Design review of an antibody Fv against a MoaD/ThiS family protein

This site on a MoaD/ThiS family protein poses a problem of mixed chemistry. Strands bearing aliphatic and aromatic side chains lie beside a loop where positive, negative and hydrophobic residues sit close together. A binder has to cover the greasy surface while finding partners for the polar groups it takes away from water.

The target sequence is MALRIKLFGTLAHLAKTHELNIKLEREKPIGEILREYIPNYDKLKDVIIIVNGLRVNEEFLVKEGDEIKVFPVISGG

The starting Fv is VH: EVKLVESGPELKKPGETVKISCKASGFTFTYSIINWVKQAPGKGLKWMGWILTYDGETTYADDFKGRFAFSLETSASTAYLQINNLKNEDTATYFCARSLGRSTGFAYWGQGTTLTVSS VL: DIVMTQAPATLSVTPGDRVSLSCRASQSIRRSLYWYQQKSHESPRLLLKYASTSMSGIPSRFSGSGSGSDFTLTINSVEPEDVGMYYCQNNYVSPYTFGGGTKLEIK

Here is the predicted structure of the unmutated complex.
């Protein structure tokens, strides 16, 4: 099993893929993973993270077998 | 500036239906999460659920599965809360709130819609 | 669901007092505890995110501490404008449950 991350909108463009499949040795905060695999993650205005259908913040611990969707947030200001 | 403007107060009878609107401005409506929060008179805040504006995916808290429905009119940058078969205990102020993304805080709130359900 | 428990239900204080409001989660939520203030007839206002990080424009007299399941909001010197309800909220994972609130009032 791998951690499966679907990337939406401009995130797919930045990461040059619509989906990441990541092997984890242990549970990790989802924010650490996104920062590692999405170029310029910290420069994004915001993102929305859904893990197994649940909305989470970036400190949420994820593990192999989890299914994740990440959406960009585009702010008017 | 981010703004959420809710529809005006509602006076209803048991068994009727209400639809409360939440019009958003100051941000791109797509790729947002709109939360709904109930506050009965003199009571605390109760999270009802959220809707993802990208595709209309919804999550309802257990107490709000059934008679409650969230929906969108994307062309109008508007989220809706519909409550069917109104009951006296539905009397409350209903807030919409846009959460921050990766930190999930409810940083932007509508002014609230007061609903009164009385026989 | 994560149950959030606040204490005390009511705090009656004199301006200038240092006060502490308690919030306890039924399981660990790490640092993902958020504090809101709601003045009479107003929408809630987000005060602190991640237990202790102040939102822009929040007076410095408001501070937060704690992690895991036990959290505290401290108001170092209460002002009359601070009267209202204070809610904690789990933001670790949905459902985003709120505590029952603590009412702050002036004697």
């Amino acid at each position: 099993m791998a951690l499966r991350i679907k990337l939406f909108g401009t995130l797919a463009h930045l990461a040059k893929t619509h989906e990441l499949n990541i092997k984890l040795e242990r549970e990790k905060p989802i924010g650490e993973i996104l920062r590692e695999y999405i170029p310029n993650y910290d420069k994004l205005k915001d993102v929305i993270i859904i893990v197994n259908g649940l909305r989470v913040n970036e400190e949420f611990l994820v593990k192999e077998g989890d299914e994740i969707k990440v959406f960009p947030v585009i702010s008017g200001g | 500036e981010v703004k959420l403007v809710e529809s005006g107060p509602e006076l209803k009878k048991p068994g009727e239906t209400v639809k409360i609107s939440c019009k958003a401005s100051g941000f791109t409506f797509t790729y947002s999460i709109i939360n709904w929060v109930k506050q009965a008179p003199g009571k605390g805040l109760k999270w009802m659920g959220w809707i993802l504006t990208y595709d209309g995916e919804t999550t309802y808290a257990d107490d709000f599965k059934g008679r409650f429905a969230f929906s969108l009119e994307t062309s109008a940058s508007t989220a809706y809360l519909q409550i069917n078969n109104l009951k006296n205990e539905d009397t409350a102020t209903y807030f919409c709130a846009r959460s921050l993304g990766r930190s999930t805080g409810f940083a932007y709130w509508g002014q609230g819609t007061t609903l009164t359900v009385s026989s | 669901d994560i149950v959030m428990t606040q204490a005390p239900a009511t705090l009656s204080v004199t301006p200038g007092d240092r006060v502490s409001l308690s919030c306890r989660a039924s399981q660990s939520i790490r640092r993902s505890l958020y504090w809101y203030q709601q003045k009479s007839h107003e929408s809630p206002r987000l005060l602190l995110k991640y237990a202790s990080t102040s939102m822009s424009g929040i007076p410095s007299r408001f501070s937060g501490s704690g992690s895991g399941s036990d959290f505290t909001l401290t108001i170092n010197s209460v002002e009359p404008e601070d009267v209202g309800m204070y809610y904690c909220q789990n933001n670790y994972v949905s459902p985003y449950t709120f505590g029952g609130g603590t009412k702050l009032e002036i004697k």

All structures and binding outcomes here are computed, not measured. Numbering runs sequentially along each chain, rather than following an antibody scheme. Each round tests a mutation against the parent sequence, meaning the best design up to that point.

Round 1 tests light-chain N91H in CDR-L3. Per the model, it probably leaves affinity about where it is. The asparagine has a backbone-mediated hydrogen bond with target N57, whereas the histidine only grazes that residue. Light-chain R30 also loses its bond to the backbone of target E59. Neither loss registers in the outcome, and the parent sequence stays.

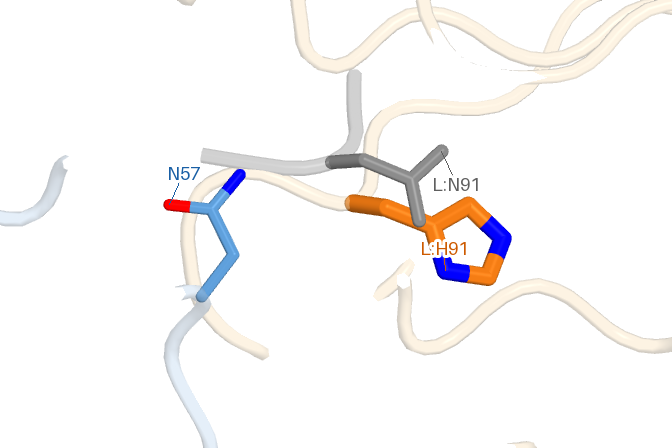
Light-chain N91H beside target N57, with the old side chain in gray, the new one in orange and the target in blue. The close-ups each come from a single predicted structure, whose polar contacts are dashed; the text goes by what most predictions agree on, which may be fewer bonds.

Round 2 tests light-chain Y96F, also in CDR-L3. The bottom line is greatly improved predicted binding. The tyrosine lies against target R55 and hydrogen-bonds to its backbone. Phenylalanine keeps the packing without the hydroxyl, while light-chain S94 gains a bond to the R55 backbone and light-chain Y92 pairs its backbone with that of target N57. The ring seems to be the useful part, and dropping the hydroxyl may let CDR-L3 settle more closely on the target loop. Y96F joins the parent sequence.

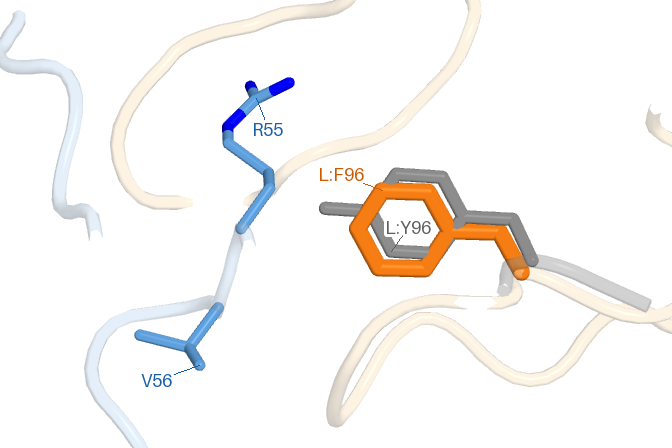
Light-chain Y96F with target R55 and V56.

Round 3 returns to light-chain N91H, now alongside F96. Its predicted affinity comes out behind the parent sequence. Histidine keeps the backbone-mediated bond with target N57, and heavy-chain R102 even gains a salt bridge to target E58, though heavy-chain Y31 leaves target F71. These contacts do not clearly explain the decline, and the mutation is dropped.

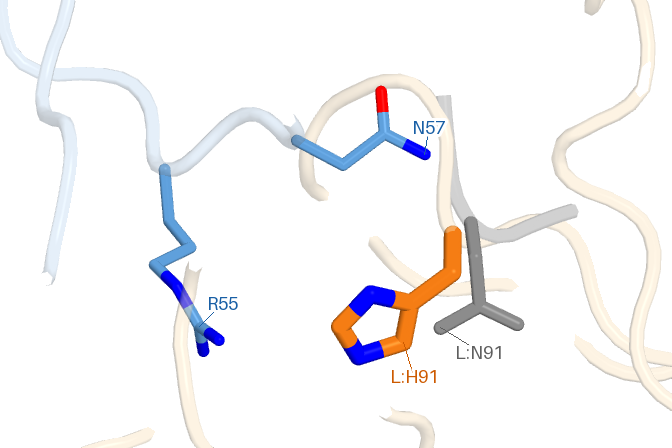
Light-chain N91H with target R55 and N57.

Round 4 brings heavy-chain I33E in CDR-H1, and the computed effect is favorable for binding. Isoleucine rests against target I48 and R55. Glutamate keeps both contacts and adds a salt bridge to R55, plausibly because its carbon stem can still pack while its carboxylate meets the positive charge. That appears to outweigh losses elsewhere, including a backbone-mediated bond between heavy-chain L100 and R55. I33E is carried forward.

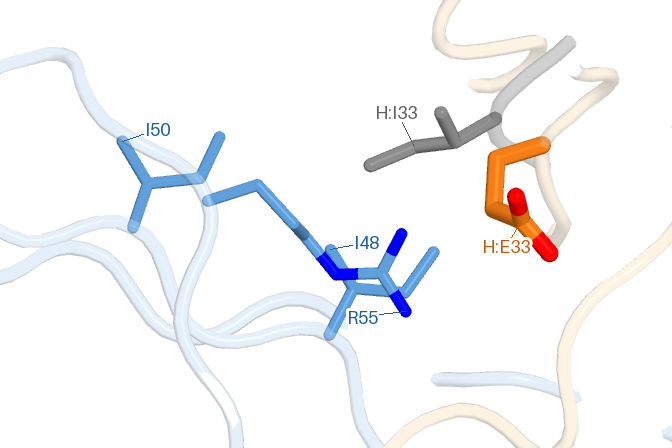
Heavy-chain I33E with target I48, I50 and R55.

In round 5, the heavy-chain T28D variant is predicted to engage the target about as strongly as the parent sequence does. This CDR-H1 threonine packs against target I74 and hydrogen-bonds to its backbone. Aspartate gives that up for a backbone-mediated bond with target S75, suggesting that the target's tail can be met in more than one way. Threonine stays.

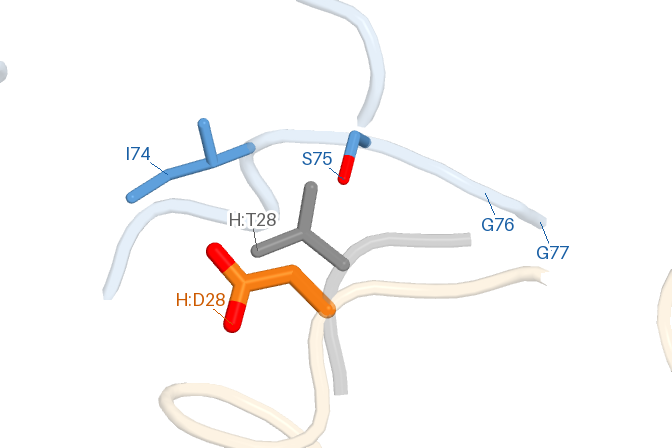
Heavy-chain T28D with target I74, S75, G76 and G77.

Round 6 tries light-chain N91H with E33 in place. According to the model, it probably lowers affinity. The bond with target N57 persists and light-chain R30 gains packing on target E59, so the contacts offer no evident cause. Asparagine is retained.

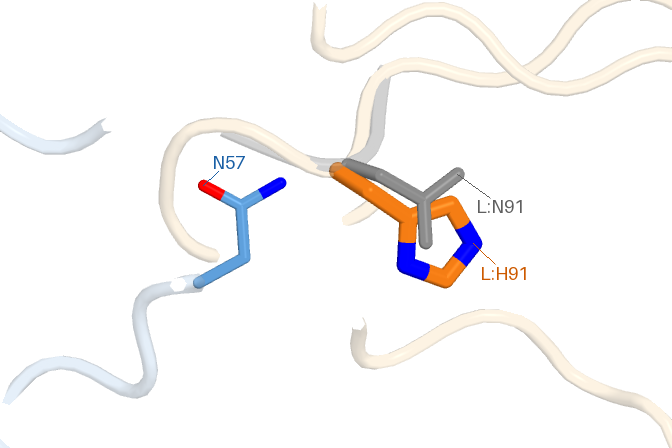
Light-chain N91H next to target N57.

Round 7 tests light-chain R30S in CDR-L1, and the upshot is poorer predicted binding. Arginine bonds to the backbone of target E59 and reaches across to target L61. Serine bonds to and packs against E59 but no longer reaches L61. Heavy-chain R102 also loses its salt bridge to target D46 and backbone-mediated bonds with target D46 and E58. Arginine's length and its charge near an acidic loop may both matter, so it stays.

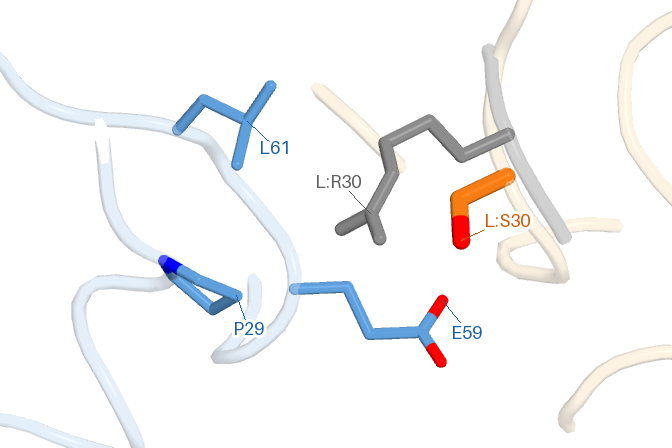
Light-chain R30S with target P29, E59 and L61.

In round 8, the modelled affinity of heavy-chain F27Y comes out about even with the parent sequence. This CDR-H1 phenylalanine only brushes target I74, S75 and G76. Tyrosine packs against G76, while heavy-chain T28 loses its backbone pairing with I74. A glycine offers little surface to bury, which may be why the new contact earns nothing. The mutation is not kept.

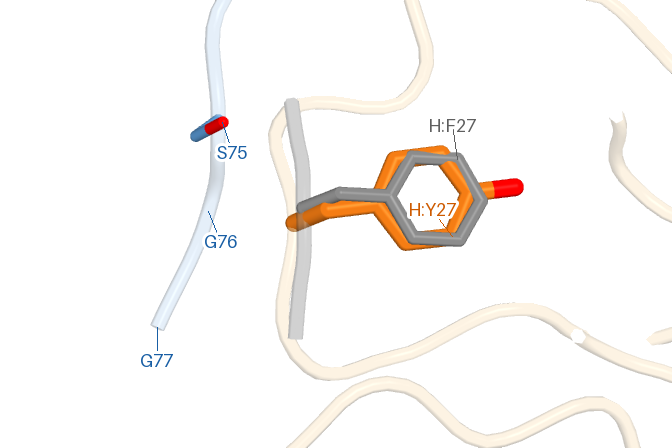
Heavy-chain F27Y with target S75, G76 and G77.

Round 9 tests light-chain Y92F in CDR-L3, and the predicted effect is strongly unfavorable. Tyrosine pairs its backbone with target N57, packs on target F60 and hydrogen-bonds to the backbone of target L61. Phenylalanine keeps the first two and adds packing on target E59, but cannot bond to L61. The salt bridge from heavy-chain R102 to target D46 also disappears. The hydroxyl is probably an important anchor here, in contrast to light-chain position 96, where the same chemical change helps. Y92 stays.

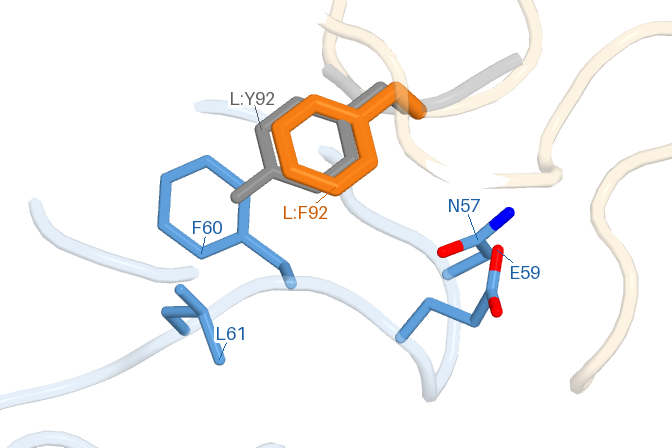
Light-chain Y92F with target N57, E59, F60 and L61.

In round 10, the heavy-chain T28L variant is expected to bind about as well as the parent sequence. Leucine keeps the packing on target I74 but loses threonine's hydrogen bonds, and heavy-chain Y31 takes up backbone pairing with I74. Heavy-chain R102 again loses its salt bridge to target D46, so that loss alone is unlikely to explain rounds 7 and 9. The parent sequence is unchanged.

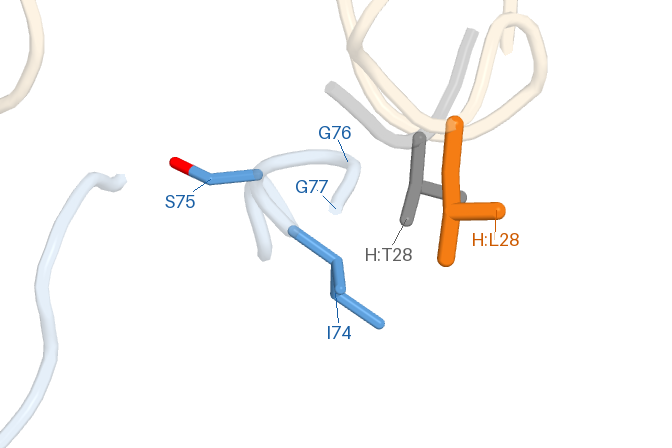
Heavy-chain T28L with target I74, S75, G76 and G77.

Round 11 tests heavy-chain L100W in CDR-H3. Per the model, it probably has little effect on affinity. Leucine and tryptophan each make only glancing contact with target D46, so the larger ring finds no new surface to cover. Nearby, heavy-chain R102 switches its salt bridge from target D46 to D42, and heavy-chain G101 and R102 give up backbone-mediated bonds. Leucine remains.

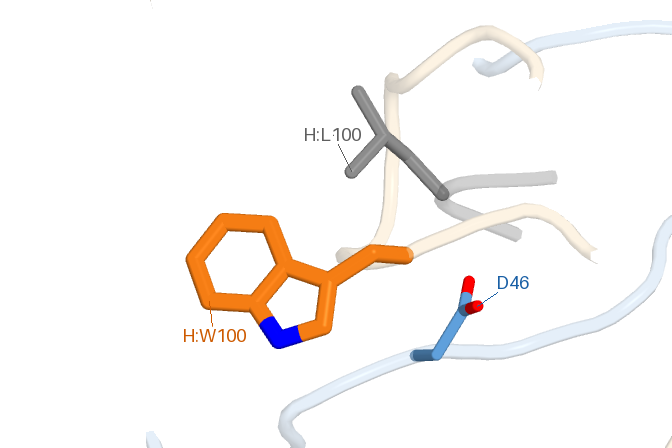
Heavy-chain L100W near target D46.

Round 12 tests heavy-chain F27P, and the bottom line is essentially unchanged predicted binding. Phenylalanine's faint contact with the target's tail shrinks to a light touch of proline on target G76, while light-chain Y50 gains packing on target N57. Together with F27Y, this suggests that the position contributes little to the interface. Phenylalanine is kept.

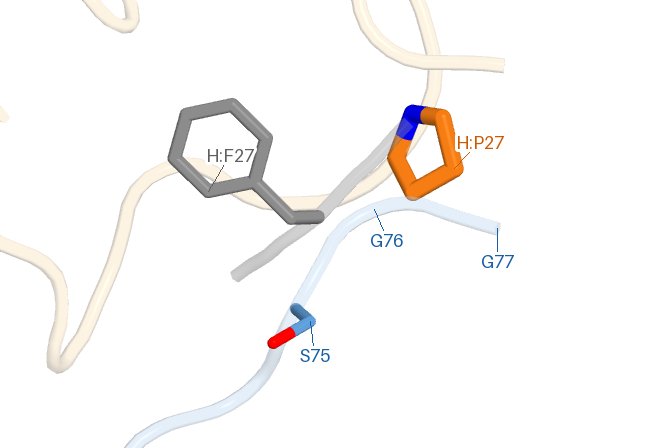
Heavy-chain F27P with target S75, G76 and G77.

In round 13, the predicted affinity of heavy-chain S103K, in CDR-H3, comes out ahead of the parent sequence. Serine just grazes target N57, and lysine grazes both N57 and target E58. Heavy-chain R102 regains packing on target V47, while light-chain Y92 loses its backbone pairing with N57. The lysine forms no salt bridge in this structure, so attraction to the acidic target E58 and E59 is only a possible explanation. S103K enters the parent sequence.

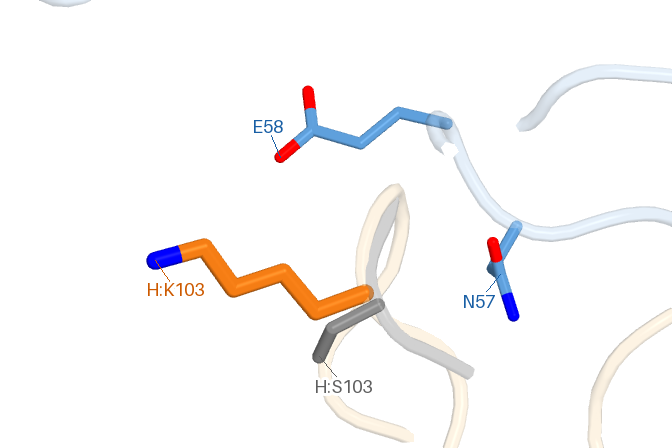
Heavy-chain S103K with target N57 and E58.

Round 14 brings light-chain Y50H in CDR-L2, with a computed effect that is roughly neutral. Tyrosine's packing on target N57 and E59 gives way to a hydrogen bond from histidine to E59. Heavy-chain K103 gains a salt bridge to target E58 and heavy-chain E57 gains one to target K69, but light-chain S32 loses its bond to N57 and heavy-chain E33 and W50 lose some packing. The exchanges appear to cancel, and tyrosine stays.

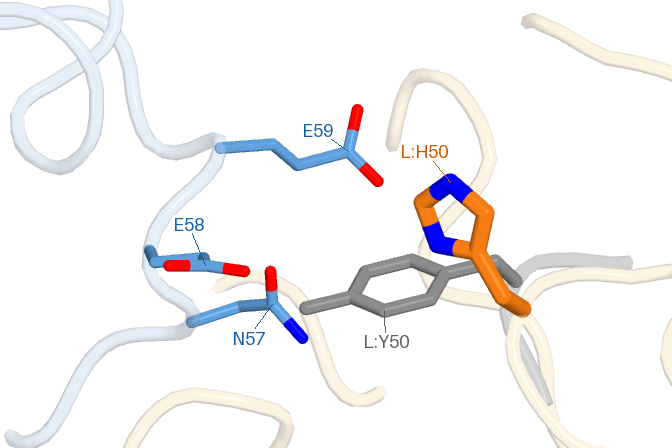
Light-chain Y50H with target N57, E58 and E59.

In round 15, the heavy-chain L52N variant is modelled as engaging the target about as strongly as the parent sequence. The CDR-H2 leucine sits against target I48 and F71, whereas asparagine scarcely meets target I50 and F71. New contacts from heavy-chain G26 and F27 to the target's tail may compensate, though the contacts do not settle why the lost hydrophobic packing is tolerated. Leucine is retained.

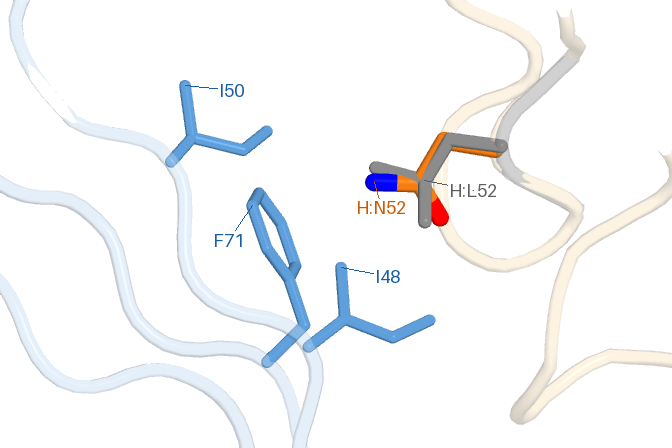
Heavy-chain L52N with target I48, I50 and F71.

Round 16 tests light-chain N91H with K103 present. By the model's account, it probably lowers affinity sharply. The bond with target N57 survives, but CDR-H3 contacts change. Heavy-chain G101 loses its bond with target R55, and heavy-chain R102 loses its salt bridge to target D46 and its backbone pairing with target V47. Those losses also occur without penalty in round 11. What differs here is that R102 comes close to the like-charged target R35. Histidine's bulk may become harder to accommodate as the surrounding interface changes, which would fit its early neutrality and later costs. It is not kept.

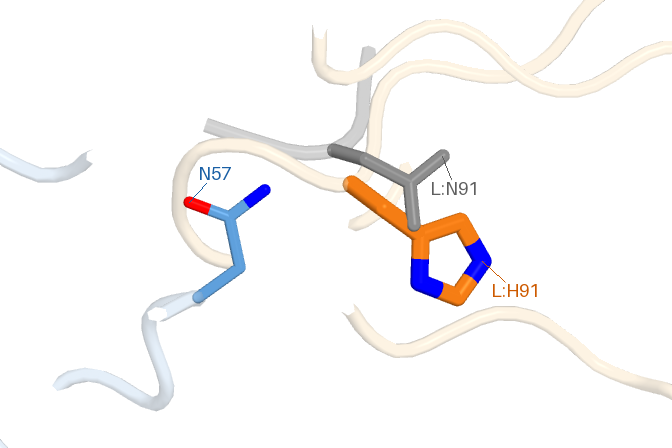
Light-chain N91H beside target N57.

The best design carries heavy-chain I33E + S103K and light-chain Y96F. It is predicted to bind far better than the starting Fv, with a confidently modelled interface.

Its sequence is VH: EVKLVESGPELKKPGETVKISCKASGFTFTYSEINWVKQAPGKGLKWMGWILTYDGETTYADDFKGRFAFSLETSASTAYLQINNLKNEDTATYFCARSLGRKTGFAYWGQGTTLTVSS VL: DIVMTQAPATLSVTPGDRVSLSCRASQSIRRSLYWYQQKSHESPRLLLKYASTSMSGIPSRFSGSGSGSDFTLTINSVEPEDVGMYYCQNNYVSPFTFGGGTKLEIK

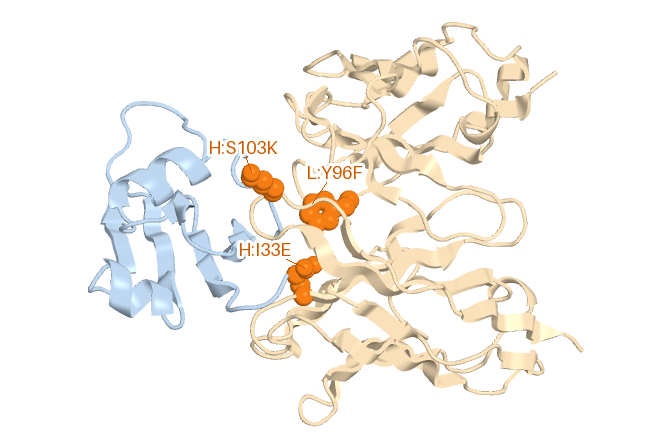
The whole final complex, with the target in pale blue, the binder in pale orange and side chains that differ from the start as orange spheres.

The predictions favor a binder built around the target loop from L54 to L61. Target R55 is best served by an acid at heavy-chain 33 and an aromatic ring without a hydroxyl at light-chain 96, with heavy-chain W50 packing alongside. Farther along that loop, the preference is for asparagine at light-chain 91, tyrosine at light-chain 92 to reach the L61 backbone, and long basic side chains at light-chain 30 and heavy-chain 103. Heavy-chain R102 makes extensive contacts from target Y41 to V47, and heavy-chain Y54 covers target F8 and F71, though neither is tested by mutation.

Heavy-chain 27, 28, 52 and 100 and light-chain 50 tolerate the substitutions tried, without predicted gain. The changes the predictions argue against are all in the light chain: histidine at 91, shortening R30 to serine, and removing the hydroxyl of Y92.